# Fitting a nanobody to a glutaredoxin family protein

A phenylalanine sits on a helix of this Microbacteriaceae glutaredoxin family protein, sharing the surface with a valine and two glutamates. Arginines and a glutamine occupy nearby loops. The binder addressing this site is a 119-residue nanobody, numbered sequentially along its chain.

Target: MTADTGVTVEAPAITVTIFSKNDCTNCTNTEKQLDRRGVPYREINVQEDTAPREEFGGRTPFEHVVETYGRQMPVVVVNDHARIDWWAGARIDKMLDLVKQFDEVGQLIPEDQRVAR

Starting binder: QVKLQESGGGLVQPGESLTLSCAVSVRGLSIDLMGWYRQAPGKQREMVASILDDGFAVYLDSVKGRFTVSRDNTKNTVKLQMNSLKPEDTAIYYCNALRLEGDKATRYWGQGTQVTVSS

A model of the two together, with the target as the first chain:
């Protein structure tokens, strides 16, 4: 085992979390692009998911995002078990890099299983 | 230097309203986020409502529809309109301001004002 946790095979699953808000065009566009290209993610809408969470040290999703990453939405957080990378706002360059990262380890959702959003 | 001065707390009956106000004293500095936290005896402090300088606001689920946060960016004041108050809203309410500067986030806290809703 290399120093990762939760490994079931050679490459543990890359996790992607998108922090979003209501009426956010950049959020929707980012999600559509990732859906189209088969990147799995979870979405946390900071206006709708307002309870404190243990994974955020007892902070709400909004508190966590603004204190850790900033105020611009969406915030996309990528954990590949070696490091955490992130970006805010509409970042086509970062999104394409993420798709390539998933493709390189064979973790993209197969094309026939992707959903349009 | 940033100073926060709260006002508007008090004792009310269930169903009544209160308005909390907080003046944030800054010199040439913008405040990204203002808001209100509360802490009841024996409980952890919780975020009640927060509002960015563009008007984007987030609310604790149990206060949605009853509480409204607003701010005046010219005066750097934040207000919390609390309608339909319930005994479970009894707490010390703290004004809070957050300034973002590059990758640094700095929070400032008021002294708190007591809100008591009789049972």
């Amino acid at each position: 085992m290399t120093a990762d946790t939760g490994v079931t095979v050679e490459a543990p699953a890359i996790t992607v979390t998108i922090f979003s808000k209501n009426d956010c065009t950049n959020c929707t566009n980012t999600e559509k692009q990732l859906d189209r290209r088969g990147v799995p993610y979870r979405e946390i809408n900071v206006q709708e998911d307002t309870a404190p969470r243990e994974e955020f040290g007892g902070r709400t999703p909004f508190e966590h995002v603004v204190e850790t990453y900033g105020r611009q939405m969406p915030v996309v957080v990528v954990n590949d078990h070696a490091r955490i990378d992130w970006w805010a706002g509409a970042r086509i360059d970062k999104m394409l890099d993420l798709v390539k990262q998933f493709d390189e380890v064979g973790q993209l959702i197969p094309e026939d299983q992707r959903v349009a959003r | 230097q940033v100073k926060l001065q709260e006002s508007g707390g008090g004792l009310v009956q269930p169903g009544e309203s209160l308005t909390l106000s907080c003046a944030v004293s800054v010199r040439g500095l913008s405040i990204d986020l203002m808001g209100w936290y509360r802490q009841a005896p024996g409980k952890q402090r919780e975020m009640v409502a927060s509002i960015l300088d563009d008007g984007f606001a987030v609310y604790l689920d149990s206060v949605k529809g009853r509480f409204t946060v607003s701010r005046d960016n010219t005066k750097n004041t934040v207000k919390l309109q609390m309608n339909s108050l319930k005994p479970e809203d009894t707490a010390i309410y703290y004004c809070n301001a957050l300034r973002l500067e590059g990758d640094k986030a700095t929070r400032y806290w008021g002294q708190g004002t007591q809100v008591t809703v009789s049972s």

All structures and outcomes here come from computation, not experiment. Each variant adds substitutions to the current lead, the best binder so far, and is compared with it.

## 1. D53G

Binder D53, in CDR2, forms a salt bridge with target R71. D53G, compared with the starting design, is predicted to reduce affinity sharply. No reliable binding arrangement emerges, suggesting that the charge pair helps anchor the loop, although glycine also adds flexibility.

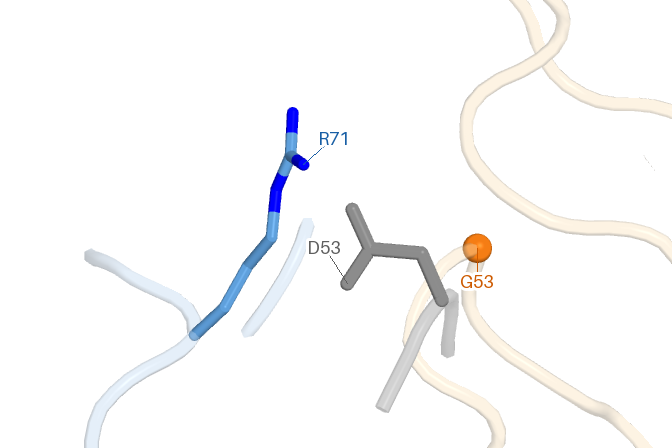
D53G beside target R71, with the old side chain gray, the new one orange and target residues blue. Each close-up shows one of several predicted models, with close polar atoms joined by dashes; the description keeps to bonds found in a majority of the models.

## 2. D53Q

Glutamine now replaces the same aspartate facing target R71. With D53Q, the modelled complex is far less stable, and its geometry is again uncertain. Glutamine can form hydrogen bonds but is neutral, so polarity alone apparently cannot stand in for the carboxylate.

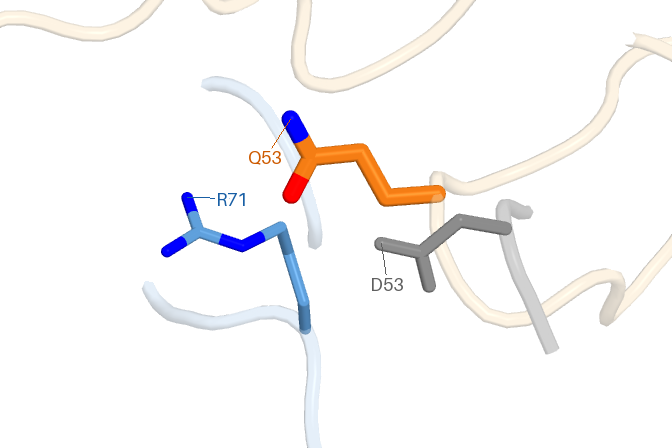
D53Q beside target R71.

## 3. L52W + D53S

Binder L52 rests against target R71, next to the D53 salt bridge. For L52W + D53S, predicted affinity falls steeply. The binder cannot be placed with confidence. Losing the charge could suffice, leaving the effect of tryptophan's bulk unresolved.

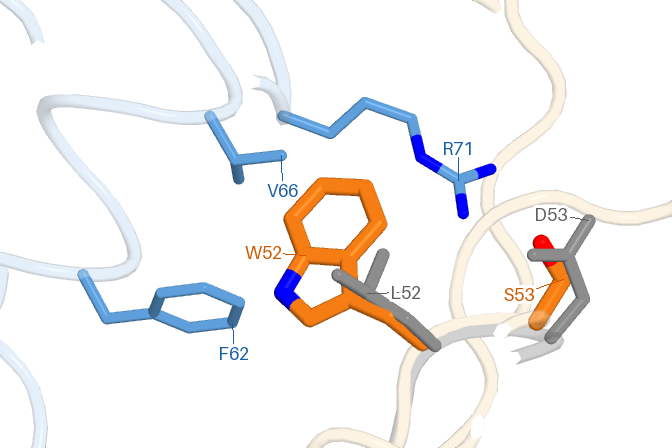
L52W + D53S, laid onto the earlier pose, with target F62, V66 and R71.

## 4. A57N + R107Y

In CDR2, the backbone of A57 hydrogen-bonds to target Q47; in CDR3, R107 pairs with target E67. A57N + R107Y is predicted to reduce affinity. N57 keeps the backbone bond, while Y107 lies against target R59 and E67 and hydrogen-bonds to both. The salt bridge is gone, but neither substitution can be singled out as the cause.

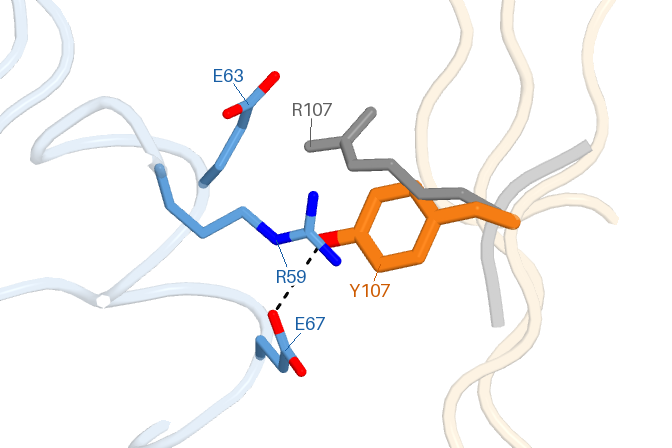
R107Y with target R59, E63 and E67, the old binder laid onto the new pose.

## 5. D53Q + R107V

This pair replaces the binder's salt-bridge partners for target R71 and E67. If the binder acquires both substitutions, the complex is expected to be far less stable. No dependable pose is found. D53Q behaves this way alone, so little is learned about valine.

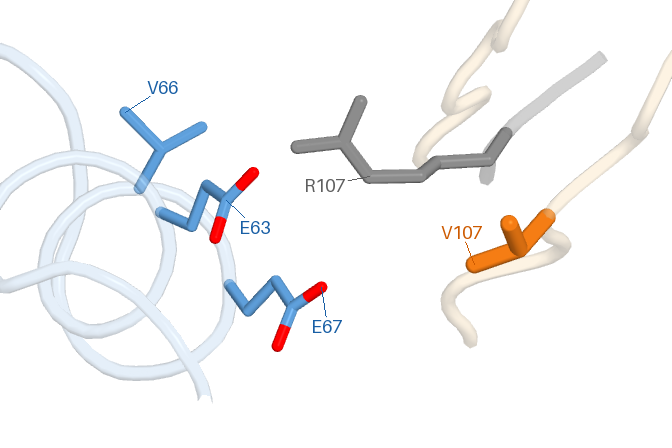
R107V with target E63, V66 and E67.

## 6. Y59F

Binder Y59, in CDR2, only grazes target T50. For the Y59F variant, computed affinity falls sharply. Phenylalanine grazes the same residue, while binder A57 loses its backbone bond to target Q47. The hydroxyl may help support the loop, but the contacts do not explain so large an effect.

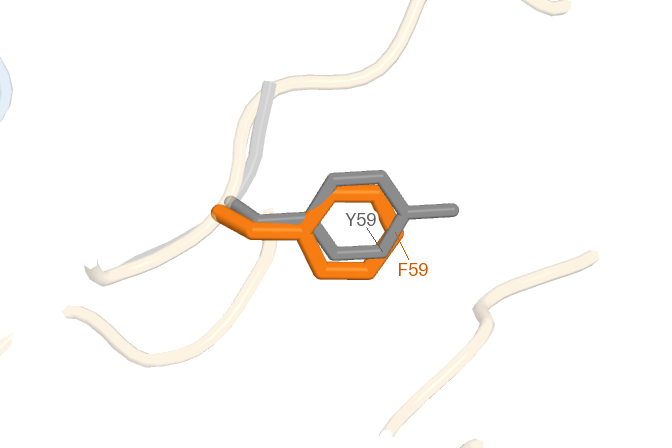
Y59F, with no target residue close enough to be drawn.

## 7. D53Y + F56Y

D53 pairs with target R71, and F56, also in CDR2, nestles against target K21, V46, Q47 and F62. D53Y + F56Y is predicted to reduce affinity greatly. The pose becomes uncertain, as with every replacement of D53 so far, masking any effect of the hydroxyl added at position 56.

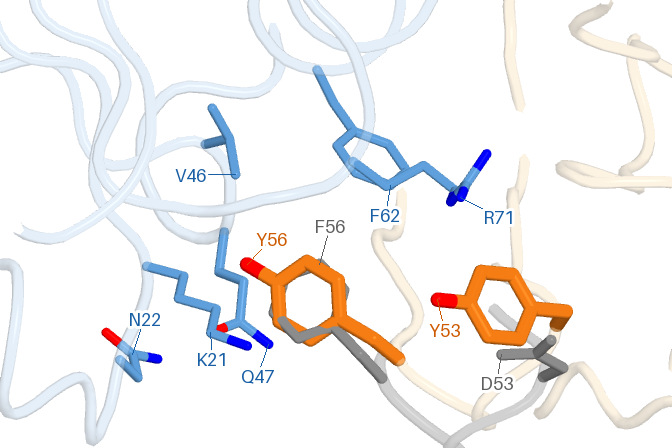
D53Y + F56Y with target K21, V46, Q47, F62 and R71.

## 8. S50D

Binder S50, in CDR2, lightly brushes target F62. With S50D, the modelled complex is much less stable. Aspartate reaches the ring but also brings its negative charge close to target E63, against which framework residues Y37 and M47 no longer pack. Repulsion probably outweighs the added contact.

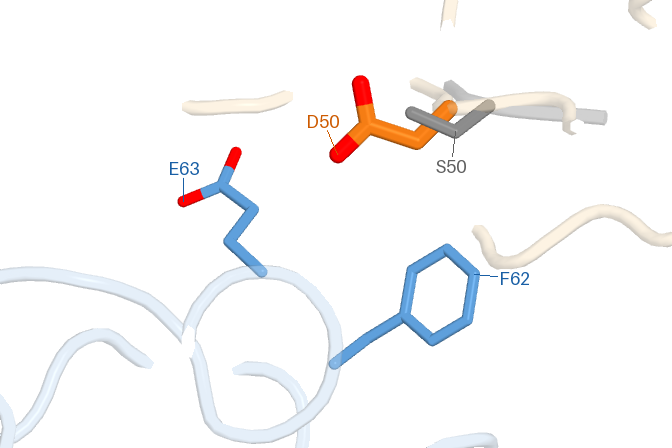
S50D with target F62 and E63.

## 9. L98S

Binder L98, in CDR3, makes only marginal contact with target V66. For the L98S variant, predicted affinity rises. Serine sits against target E67 and hydrogen-bonds to it, plausibly suiting this acidic spot better than a hydrocarbon does. Contacts shift elsewhere too: binder L100 leaves target R71, and binder A57 loses its bond to target Q47. This variant becomes the current lead.

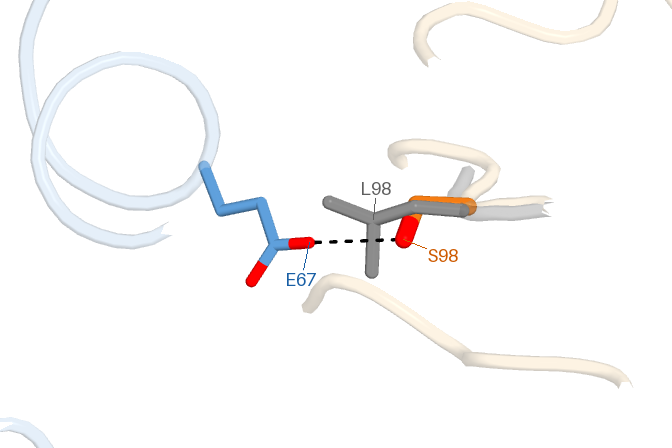
L98S with target E67, the old binder laid onto the new pose.

## 10. L52F

In the current lead, binder L52 lies against target V66 and R71. L52F is predicted to reduce affinity sharply. No trustworthy pose results even though D53 is retained, hinting that a rigid ring fits poorly where leucine's branched chain sits.

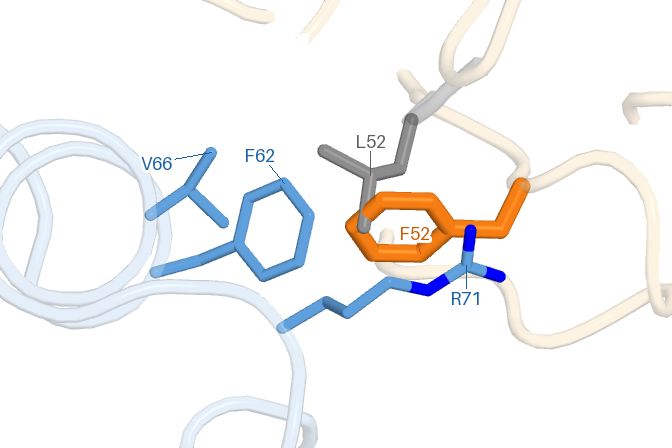
L52F with target F62, V66 and R71.

## 11. L52Y

Tyrosine now replaces that leucine beside target V66 and R71. With L52Y, the complex is expected to be far less stable. The ring touches target F62 and R71 but misses V66, and binder D54 gains a salt bridge to R71. As with the other aromatics here, shape may be the problem, and the extra charge pair does not compensate.

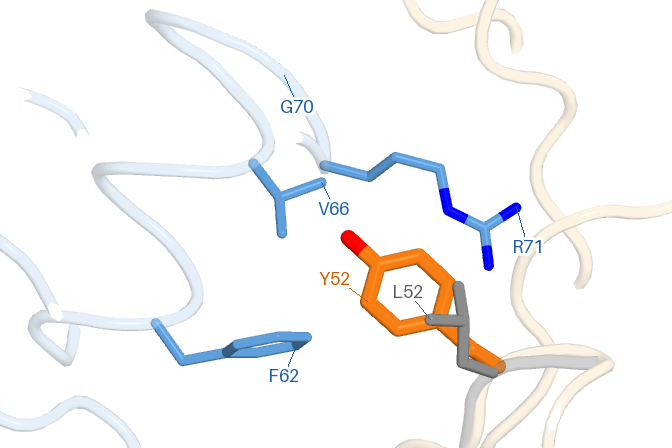
L52Y with target F62, V66 and R71, the old binder laid onto the new pose.

## 12. L100K

Binder L100, in CDR3, now rests against target E67. For the L100K variant, computed affinity rises. Lysine keeps that contact, extends to target T68 and hydrogen-bonds to the backbone of target Y69. Its long chain and terminal amine probably suit the end of the helix, where carbonyls tend to lack partners. L100K joins L98S in the current lead.

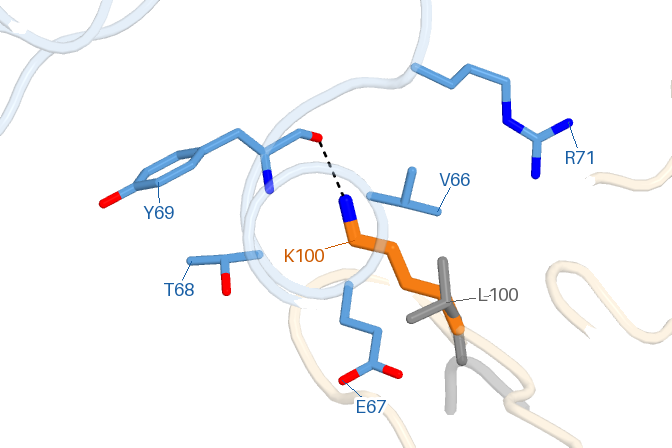
L100K with target E67, T68 and Y69.

## 13. R107N

Binder R107 now forms salt bridges with target E63 and E67, but also presses against the like-charged target R59. R107N is predicted to roughly preserve affinity. The bridges vanish, while N107 and binder N96 hydrogen-bond to R59. Lost attraction and relieved repulsion may approximately cancel. The current lead keeps its arginine.

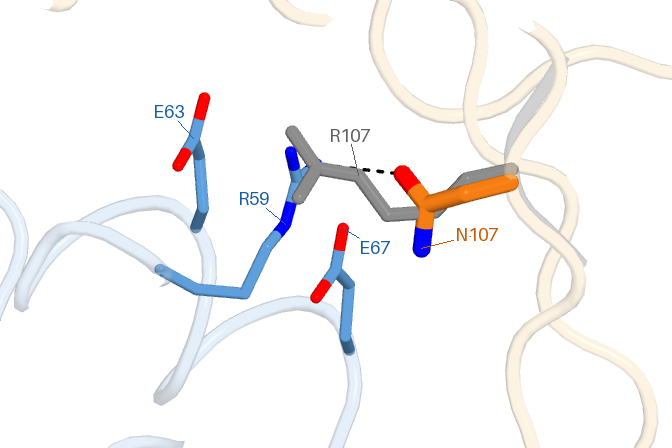
R107N with target R59, E63 and E67.

## 14. L33R

Binder L33, in CDR1, contacts target F62 and E63. With L33R, the modelled complex is less stable. Arginine retains these contacts and adds salt bridges to target E63 and E67, so the contacts alone do not account for the decline. Stripping water from its charge beside an aromatic ring may cost more than the pairing returns.

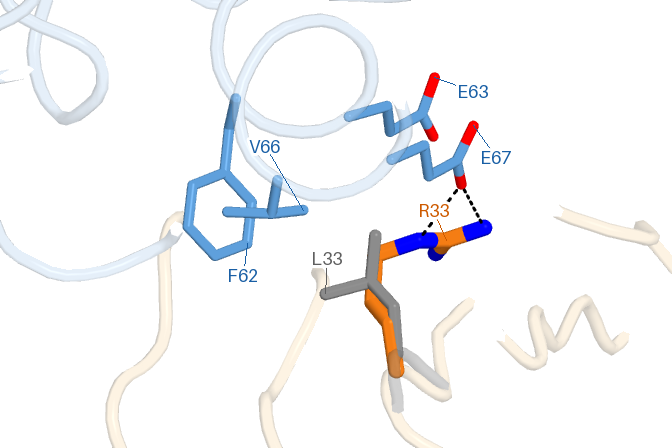
L33R with target F62, E63, V66 and E67.

## 15. S98Y

Binder S98 touches and hydrogen-bonds to target E67. For the S98Y variant, predicted affinity falls steeply. Tyrosine still touches E67 but bonds to its backbone, and binder K100 loses contact with that glutamate. Taken with the leucine comparison, this suggests that the position prefers a small polar side chain.

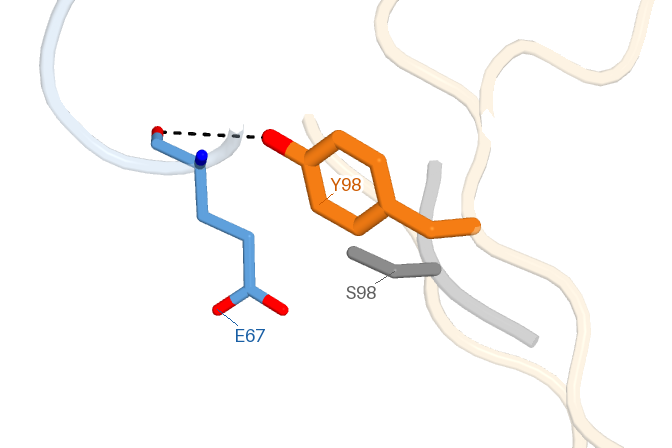
S98Y with target E67.

## 16. D32L + R107I

Binder D32, in CDR1, pairs with target R71, while R107 bridges target E63 and E67 close to R59. D32L + R107I is predicted to enhance affinity. L32 settles against target V66 and E67, I107 lies against target R59, and binder D54 takes up a salt bridge with R71. Added nonpolar contact and relieved repulsion may both contribute, though neither substitution is tested alone. Both enter the current lead.

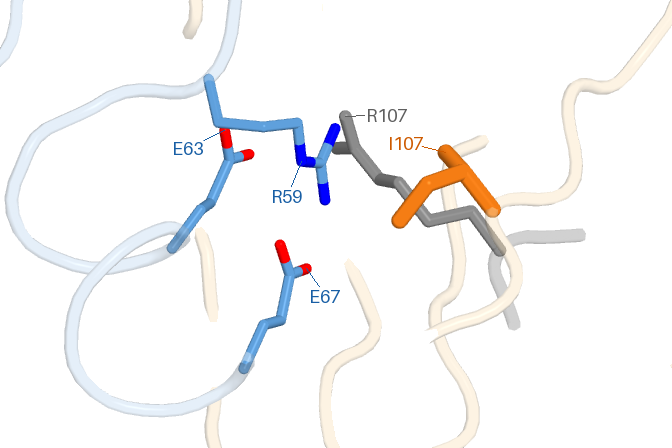
R107I with target R59, E63 and E67.

## 17. F56L + Y59P

Binder F56 contacts target K21, Q47 and F62, whereas Y59 merely skims target Q47 and T50. With F56L + Y59P, the complex is expected to be far less stable. Of the old F56 partners, leucine reaches only F62; proline grazes T50, and framework K64 loses its bond to the target Q47 backbone. The smaller side chain, proline's backbone constraint or both could be responsible.

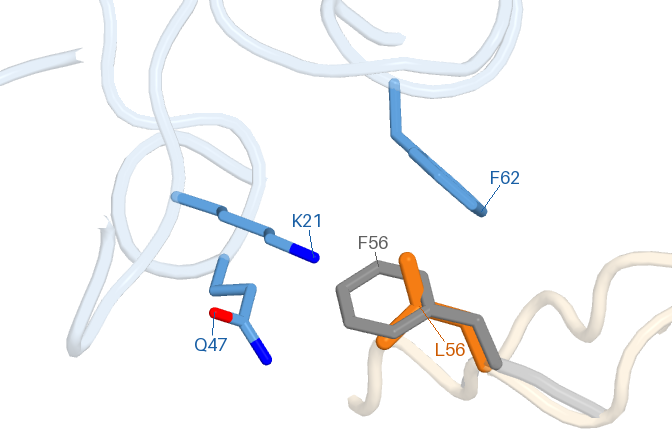
F56L with target K21, Q47 and F62.

## 18. S50Y

Binder S50 now sits against target F62. For the S50Y variant, computed affinity falls sharply. Tyrosine contacts target T60, F62 and E63 and hydrogen-bonds to T60, but binder L52 parts from F62 and binder K64 from target Q47. Like aspartate, it may ask too much of a space suited to a small neutral residue.

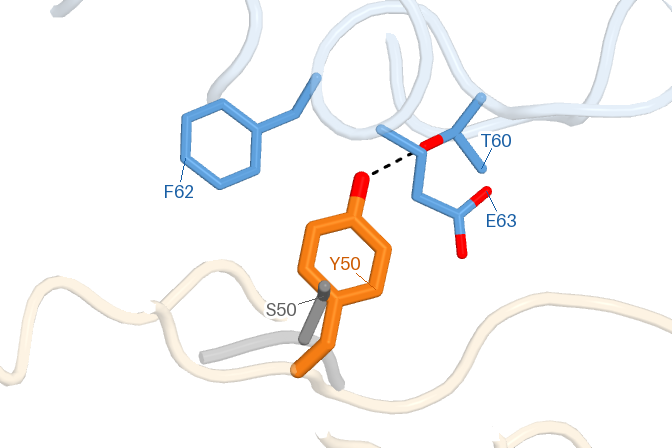
S50Y with target T60, F62 and E63.

## What the target asks of a binder

The best design carries D32L + L98S + L100K + R107I. It is predicted to bind far better than the starting design, and its interface is modelled with confidence.

Final binder: QVKLQESGGGLVQPGESLTLSCAVSVRGLSILLMGWYRQAPGKQREMVASILDDGFAVYLDSVKGRFTVSRDNTKNTVKLQMNSLKPEDTAIYYCNASRKEGDKATIYWGQGTQVTVSS

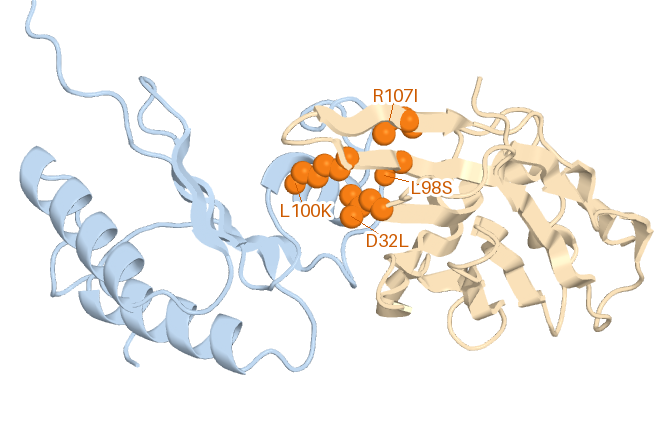
The final complex, with the target pale blue, the binder pale orange and the side chains that differ from the start as orange spheres.

The predictions favor an acidic side chain at binder position 53 facing target R71, joined in the final model by binder D54. Around target F62 and V66, they favor leucines at binder positions 33 and 52 and a small neutral residue at 50. Binder F56 and V58 also cover F62, while framework Y37 hydrogen-bonds to target E63.

Near target E67, the models prefer a small hydrogen-bond donor at binder position 98 and a lysine at 100 that reaches the target Y69 backbone. Leucine at 32 and isoleucine at 107 are favored as a pair.

The predictions argue against neutralizing binder D53, placing aromatics at 50, 52 or 98, putting an acid beside target E63, introducing arginine at 33, or removing the hydroxyl of binder Y59. On this surface, additional salt bridges are not expected to make up for a poor fit.